# Nanobody substitutions against a Chengkuizengella DUF1572 domain-containing protein

Target sequence: MGKHYLETVIQNFEGLKSLGERAIIQVDESHINFSENENSNSVSIIVKHLHGNMKSRWEHFLEVDGESSGRNRDSEFEGSIHTKEELFSIWNEGWDFVFNAIHNLEENDLNKIITIRSQPLTVIQAIQRQVSHYSYHVGQIVYLSKLLSSSWDSLSIPKGKSKEFNKRMMNKNT

Starting nanobody (VHH): QVQLQESGGGLVQAGGSLRLSCAASGSDIEDDVVGWYRQAPGKQREFVAISLKSKTLYAGSVKGRFTISRDNAKNTVYLQMNSLEPEDTAVYYCNVDEFGRLYWGQGTQVTVSA

Predicted structure:
């Protein structure tokens, strides 16, 4: 069912956006540009990369190639974001590109063919590609934010508590 | 599960103040991320402020003018809005993120006249 698929994807993107926000609010502002070494990206760089990808993939994506000529990949990995307010502004603008596009889709659009770097794919395949890509980077943001925060409030069931929860459910049946 | 009821919106002249309230029921929100978002006509819902315990973050457009706070004893979230501008006109939504489960209020209208 194409309508249900679109609703599910919107919920997935909302969850990913929310998860990243909950992680970023906890990172110390002095560490948003920190990277461990030359091979790793800071939280700020990952957010800039996501913003560039989101703009490139979603603006007019039914009409133009998903690797648009306006994207500057090198600038996504350069420079600094100075405040968490700037970071959140870039984060929200990126997601606005995503939601503007996905909310305008109808189920009849799902089987249309688009391109990314001249490679053809269906709208469904393009959406799923971005679900995977954003999940990967949001996972990186969560990991780095937890590593780089002076205090951390869990985003899920606290570490080490899953077995205790399961035992409680079993015991109520005895 | 969590139910949210916003109040405190209304019409105010530019430069004025309003205080929004969001009463939560159904679950204690002390450990949740809480926030305020707004949607102006023809625009996407945008971030205004969020809070996790003592940590807060504001949109740049409202920083210094708006203050998010909460009273855990009343299970209530507040947004104090000072120095209001016509550009602040929107429906304001309360949000609670209970460990990935998102709850939204129905919204309260804020209108700032010139």
């Amino acid at each position: 069912m194409g309508k249900h698929y679109l609703e599910t994807v919107i919920q997935n993107f909302e969850g990913l956006k929310s998860l990243g926000e909950r992680a970023i609010i906890q990172v110390d502002e002095s560490h948003i540009n920190f990277s461990e070494n030359e091979n790793s990206n800071s939280v700020s760089i990952i957010v800039k990369h996501l913003h560039g990808n989101m703009k490139s993939r979603w603006e007019h994506f039914l009409e133009v190639d998903g690797e648009s000529s306006g994207r500057n990949r090198d600038s996504e990995f350069e420079g600094s974001i100075h405040t968490k307010e700037e970071l959140f502004s870039i984060w929200n603008e990126g997601w606005d590109f995503v939601f503007n596009a996905i909310h305008n889709l109808e189920e009849n659009d799902l089987n249309k063919i688009i391109t990314i770097r001249s490679q053809p794919l269906t709208v469904i395949q393009a959406i799923q590609r971005q679900v995977s890509h954003y999940s990967y980077h949001v996972g990186q943001i969560v990991y780095l934010s937890k590593l780089l925060s002076s205090s951390w409030d869990s985003l899920s069931i606290p570490k080490g508590k899953s077995k205790e929860f399961n035992k409680r459910m079993m015991n109520k049946n005895t | 599960q969590v139910q949210l009821q916003e109040s405190g919106g209304g019409l105010v002249q530019a430069g004025g103040s309003l205080r929004l309230s969001c009463a939560a029921s159904g679950s204690d929100i002390e450990d949740d991320v809480v926030g305020w978002y707004r949607q102006a006509p023809g625009k996407q819902r945008e971030f205004v402020a969020i809070s996790l315990k003592s940590k807060t973050l504001y949109a740049g457009s409202v920083k210094g003018r708006f203050t998010i706070s909460r009273d855990n004893a009343k299970n209530t979230v507040y947004l104090q809005m000072n120095s209001l501008e016509p550009e602040d006109t929107a429906v304001y939504y309360c949000n609670v993120d209970e460990f990935g489960r998102l709850y939204w209020g129905q919204g309260t209208q804020v209108t700032v006249s010139a």

The nanobody lies across a helical face of the target, where hydrophobic I25 and F88 sit among polar S18, E21, R22, Q26, K84 and E85, and it reaches a loop around target D153. All structures and binding effects here come from computational models, not from measurement. Numbering is sequential along each chain, not by an antibody scheme. Substitutions are always in the binder, and each design is compared with the parent sequence, the best so far.

## CDR2 and CDR3 on the helical face

The first design is D97E+L102H. Binder D97 hydrogen-bonds to target S18, while L102 grazes E14 and S18. The pair is predicted to be neutral. In a shifted pose, the longer E97 keeps the hydrogen bond and adds a salt bridge to target R22, while H102 makes no steady contact. Losing the bridge from binder K53 to target D153 may offset the gain.

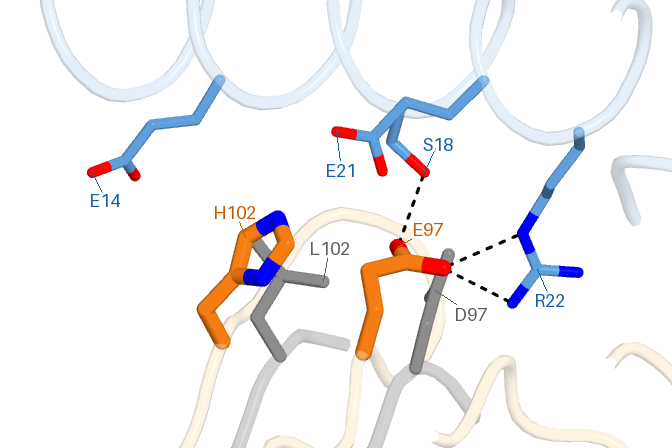
D97E+L102H near target E14, S18, E21 and R22, with old side chains gray, new ones orange and target residues blue. The close-ups each come from a single predicted structure, whose polar contacts are dashed; the discussion ignores those that don't recur across predictions.

I50L+L52Q alters CDR2, where I50 packs against target I25 and F88, and L52 against I25 and Q26. It is predicted to weaken binding. No reliable pose emerges, although a polar glutamine plausibly covers I25 less well than leucine does.

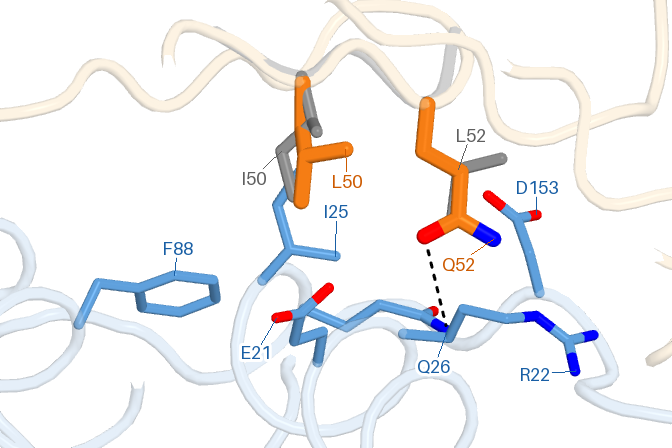
I50L+L52Q with target R22, I25, Q26 and F88.

In S51W+L57E, the outgoing serine brushes target I25 and the leucine rests on I25, K84, E85 and F88. These substitutions are predicted to be tolerated. The binder shifts, W51 finds no lasting partner, and E57 retains only I25. New contacts, including a salt bridge from binder D31 to target R168, may compensate.

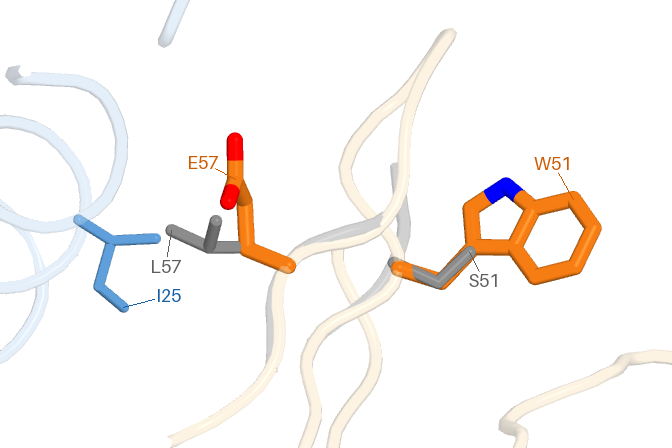
S51W+L57E near target I25, with the old binder superposed on the new pose.

I50E+D97E replaces the isoleucine on target I25 and F88 and the aspartate bonded to S18. The predicted effect is severely damaging, and the binder cannot be placed with confidence. Since D97E appeared earlier in a neutral pair, the likelier cause is a carboxylate at position 50 facing hydrophobic side chains.

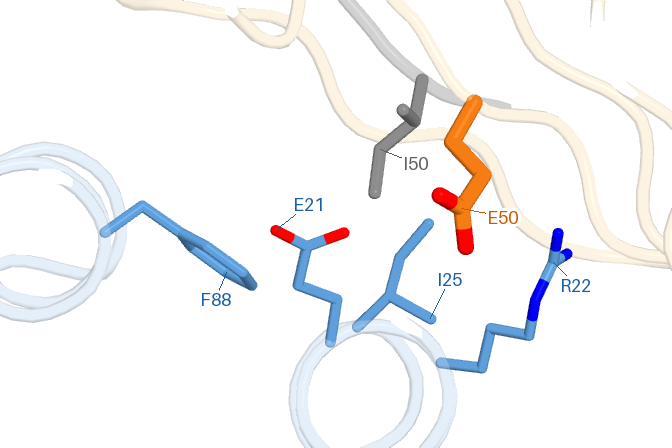
I50E with target E21, R22, I25 and F88.

I50H+F99L changes the same isoleucine along with binder F99, which lies on target S154, L155 and S156. This design is predicted to bind more weakly. Its pose is uncertain; histidine may be too polar for the I25/F88 patch, but its effect cannot be separated from that of L99.

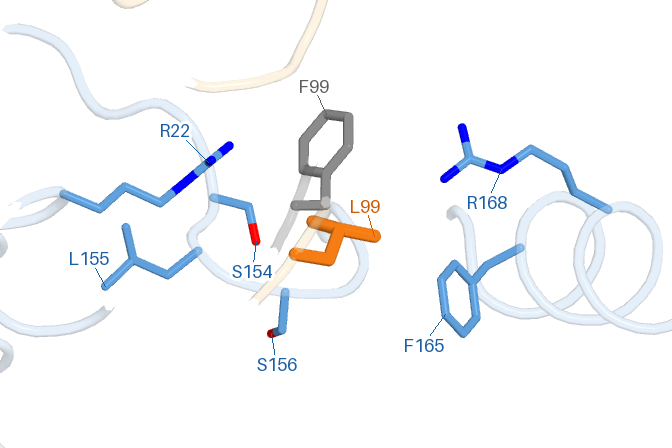
F99L with target R22, S154, L155 and S156.

## CDR1 and CDR2 around target R22 and I25

Binder V33 packs against target R22, while K55 lies along I25 and Q26 and hydrogen-bonds to S151. V33E+K55V is predicted to be deleterious, and yields no dependable pose. Valine cannot make lysine's side-chain hydrogen bonds, and E33 might be repelled by target E21.

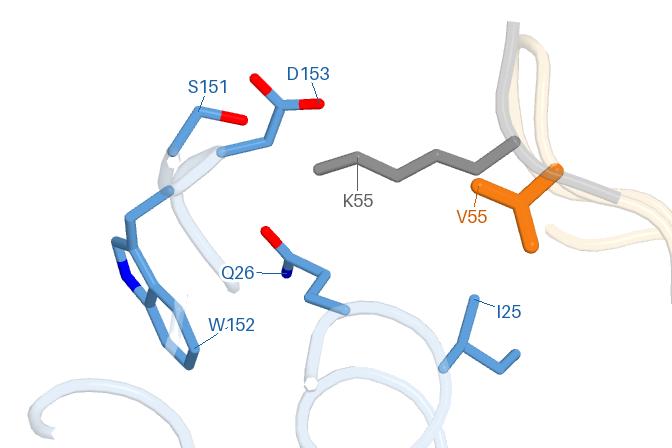
K55V with target I25, Q26, S151 and D153.

V33L+L52W enlarges the residue on target R22 and the one on I25 and Q26. It is predicted to strengthen binding greatly and becomes the parent sequence. As the pose shifts, L33 only skims E21 and R22, whereas W52 spreads over R22, I25, Q26, D153 and L155. Binder S27, D28 and D31 also gain contacts with target R168, K161 and P158, respectively. The broad indole spanning helix and loop probably contributes most, though neither substitution is tested alone.

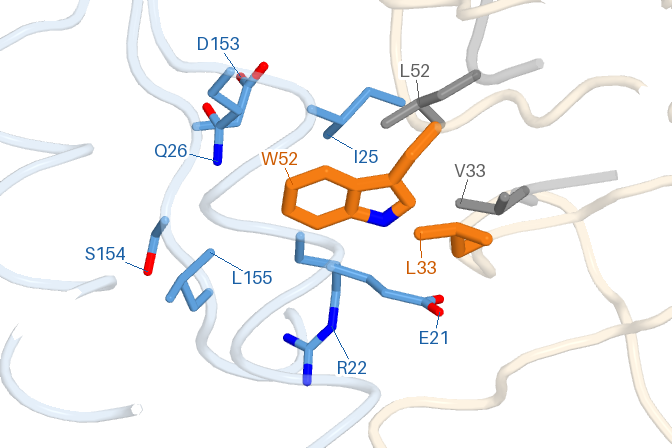
V33L+L52W with target E21, R22, I25, Q26, D153 and L155.

I50Y+W52N exchanges that tryptophan and the isoleucine on target I25 and F88. The complex is predicted to be strongly destabilized, with no convincing pose. Asparagine probably covers too little surface, and tyrosine may crowd position 50.

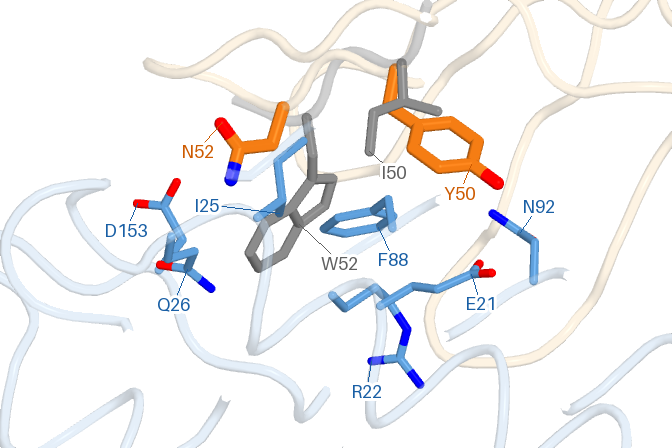
I50Y+W52N with target R22, I25, Q26, F88 and D153.

At the same positions, I50L+W52N keeps an aliphatic side chain facing target I25 and F88. It too is predicted to bind far more weakly. L50 touches only F88, N52 only I25, and the contacts of binder S27, D28 and D31 disappear. A large loss with either residue at 50 points toward the missing tryptophan.

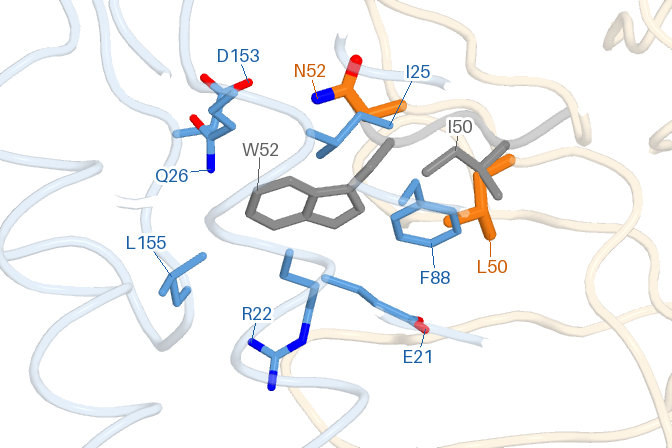
I50L+W52N with target R22, I25, Q26, F88, D153 and L155.

L33F+L57I involves the leucine skimming target E21 and R22 and the leucine now on K84, E85 and F88. The combination is predicted to be damaging. F33 packs on E21, R22 and I25, and I57 adds I25, yet binder I50 loses I25 and F99 loses R22. The bulky ring may displace its neighbors, so added local contact need not help.

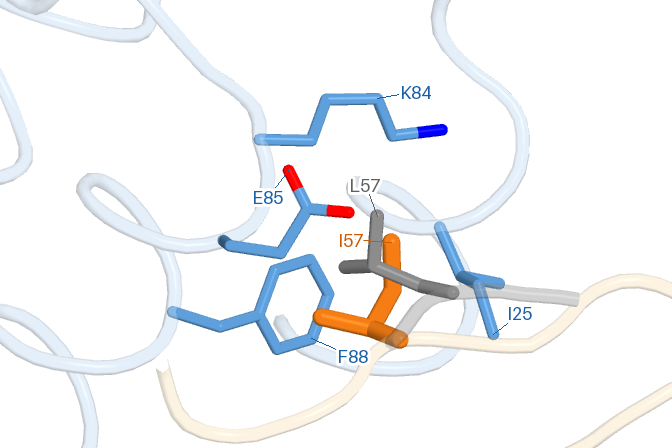
L57I with target I25, K84, E85 and F88.

## The CDR loops and the target's C-terminal segment

S27R+G100S changes a serine hydrogen-bonded to target R168 and a glycine whose backbone bonds to S18. Predicted binding is essentially unchanged. R27 approaches the like-charged target K172, and S100 lightly touches Q11, E14 and G15. Firmer packing of binder L33 on E21 and R22 may balance the contacts lost with K161, P158 and R168.

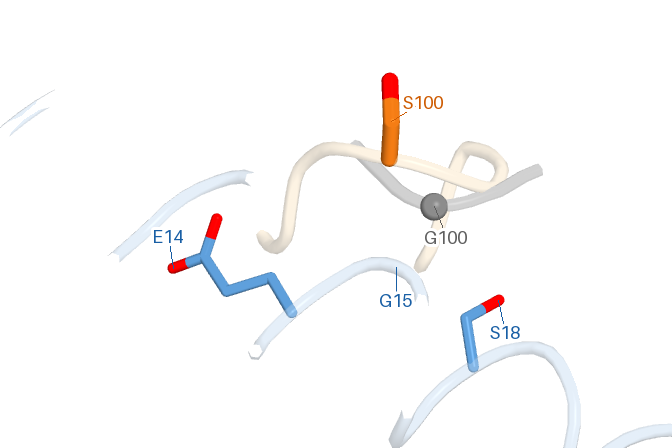
G100S with target E14, G15 and S18.

W52L+E98P removes the indole spanning target helix and loop, along with a glutamate that forms salt bridges with K161 and R168 and packs on F165. It is predicted to destabilize the complex. L52 reaches only R22 and I25, and P98 scarcely meets R22. Both reduced packing and lost charge pairing could contribute.

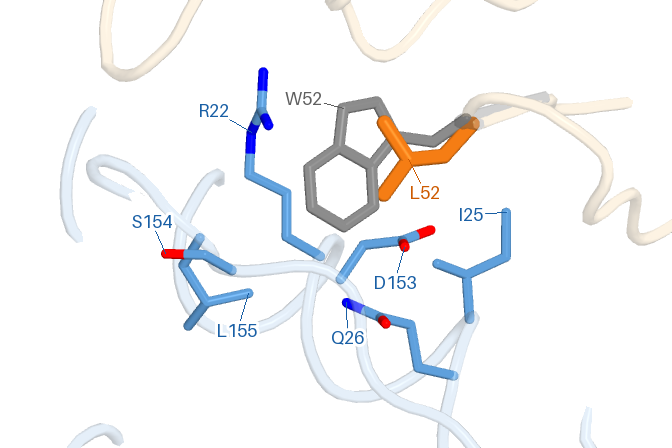
W52L with target R22, I25, Q26, D153 and L155.

W52L+F99G pairs the same reversion with removal of the ring that now lies against target R22, S156, I157, P158 and K161. Weaker binding is again predicted. L52 holds just I25 and Q26, and G99 grazes R22. In both designs leucine misses the D153 loop, consistent with a need for a larger side chain.

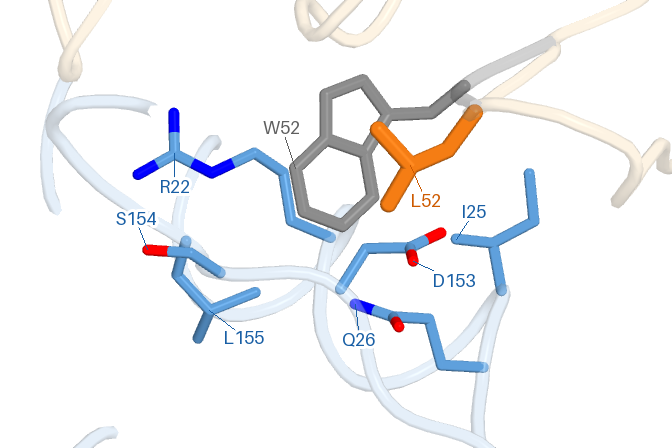
W52L, from the W52L+F99G design, with target R22, I25, Q26, D153 and L155.

L57I+F99N replaces that phenylalanine and the leucine on target K84, E85 and F88. It is predicted to be advantageous and is carried forward as the parent sequence. I57 adds I25, while N99 only brushes R22 and M169. CDR3 gains backbone hydrogen bonds from D97 to target R22 and from G100 to G15, and binder R101 packs on Q11. Giving up the ring may let CDR3 settle against the helix, but the credit stays with the pair. Because L57I also occurs in a design predicted to be damaging, its own value is unresolved.

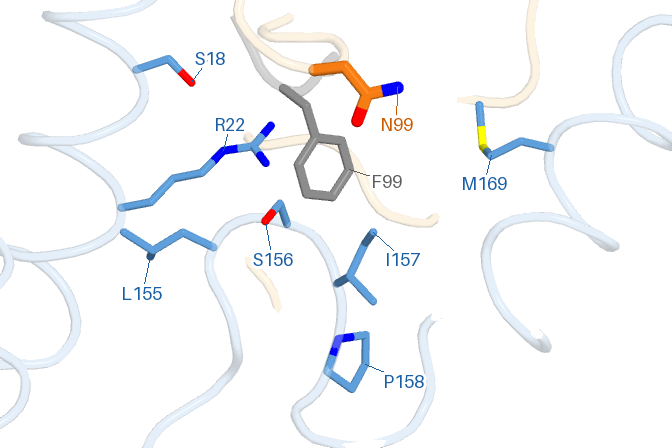
F99N with target S18, R22, S156, I157, P158 and M169.

## CDR1 and CDR2 across the site

Binder D32 and Y58 make only glancing contact with target R22 and E85, respectively. D32A+Y58K is predicted to weaken binding. A32 has no stable partner, K58 stays marginal at E85, and binder D97 loses its backbone bond to R22. These small changes do not clearly explain the outcome.

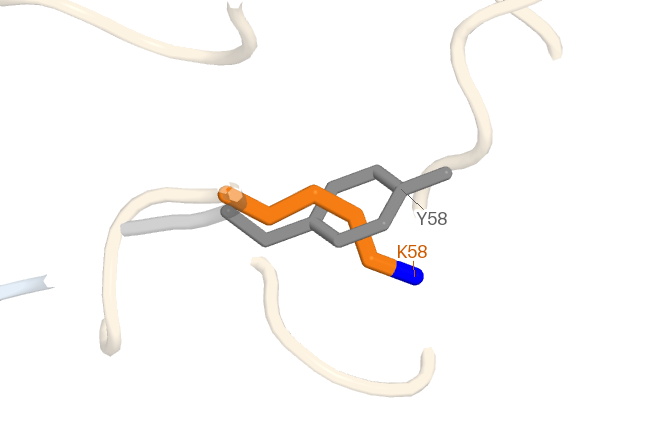
Y58K, with no target residue near enough to be drawn.

D28E+W52E alters an aspartate at the fringe of target K172 and the tryptophan on R22, I25, Q26 and D153. A deleterious effect is predicted. E28 makes no persistent contact. E52 forms a salt bridge with R22, but binder D97 loses its own bonds to that arginine, and I57 leaves I25. The new charge pair appears a poor exchange for aromatic packing.

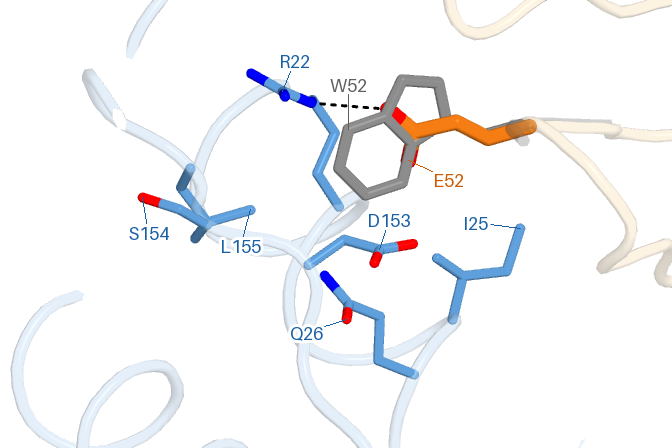
W52E with target R22, I25, Q26 and D153.

## The complex as a whole

The best design carries V33L+L52W+L57I+F99N. It is predicted to bind much more tightly than the starting nanobody, with moderate confidence in the modelled interface.

Final sequence: QVQLQESGGGLVQAGGSLRLSCAASGSDIEDDLVGWYRQAPGKQREFVAISWKSKTIYAGSVKGRFTISRDNAKNTVYLQMNSLEPEDTAVYYCNVDENGRLYWGQGTQVTVSA

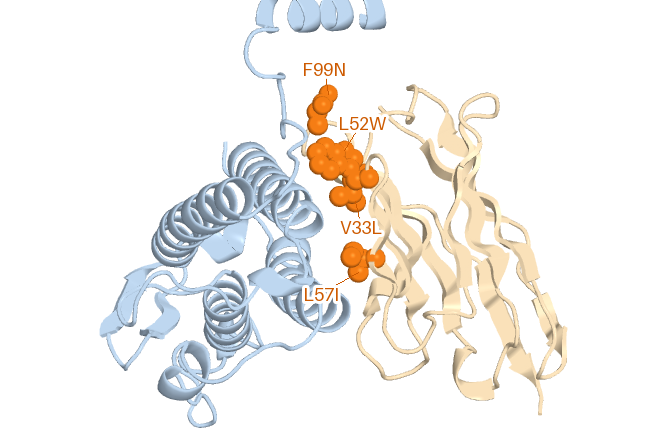
The whole final complex, with the target pale blue, the binder pale orange and side chains that differ from the start as orange spheres.

The predictions favor hydrophobic cover of target I25 and F88, supplied by binder F47, I50, W52 and I57. Position 52 appears to need a large aromatic side chain reaching from R22 to D153. Position 50 is best left as isoleucine, since every design changing it is predicted to bind more weakly, though always with a second substitution. Leucine is a reasonable choice at 33, and position 99 need not be aromatic.

Around this core, the favored model pairs charges: binder D97 with target R22, D31 with R168, K55 with D153, K63 with E85, R45 with D96 and R101 with E14. The predictions argue against smaller or polar residues at 52, charge at 50 and, more tentatively, a bulky ring at 33.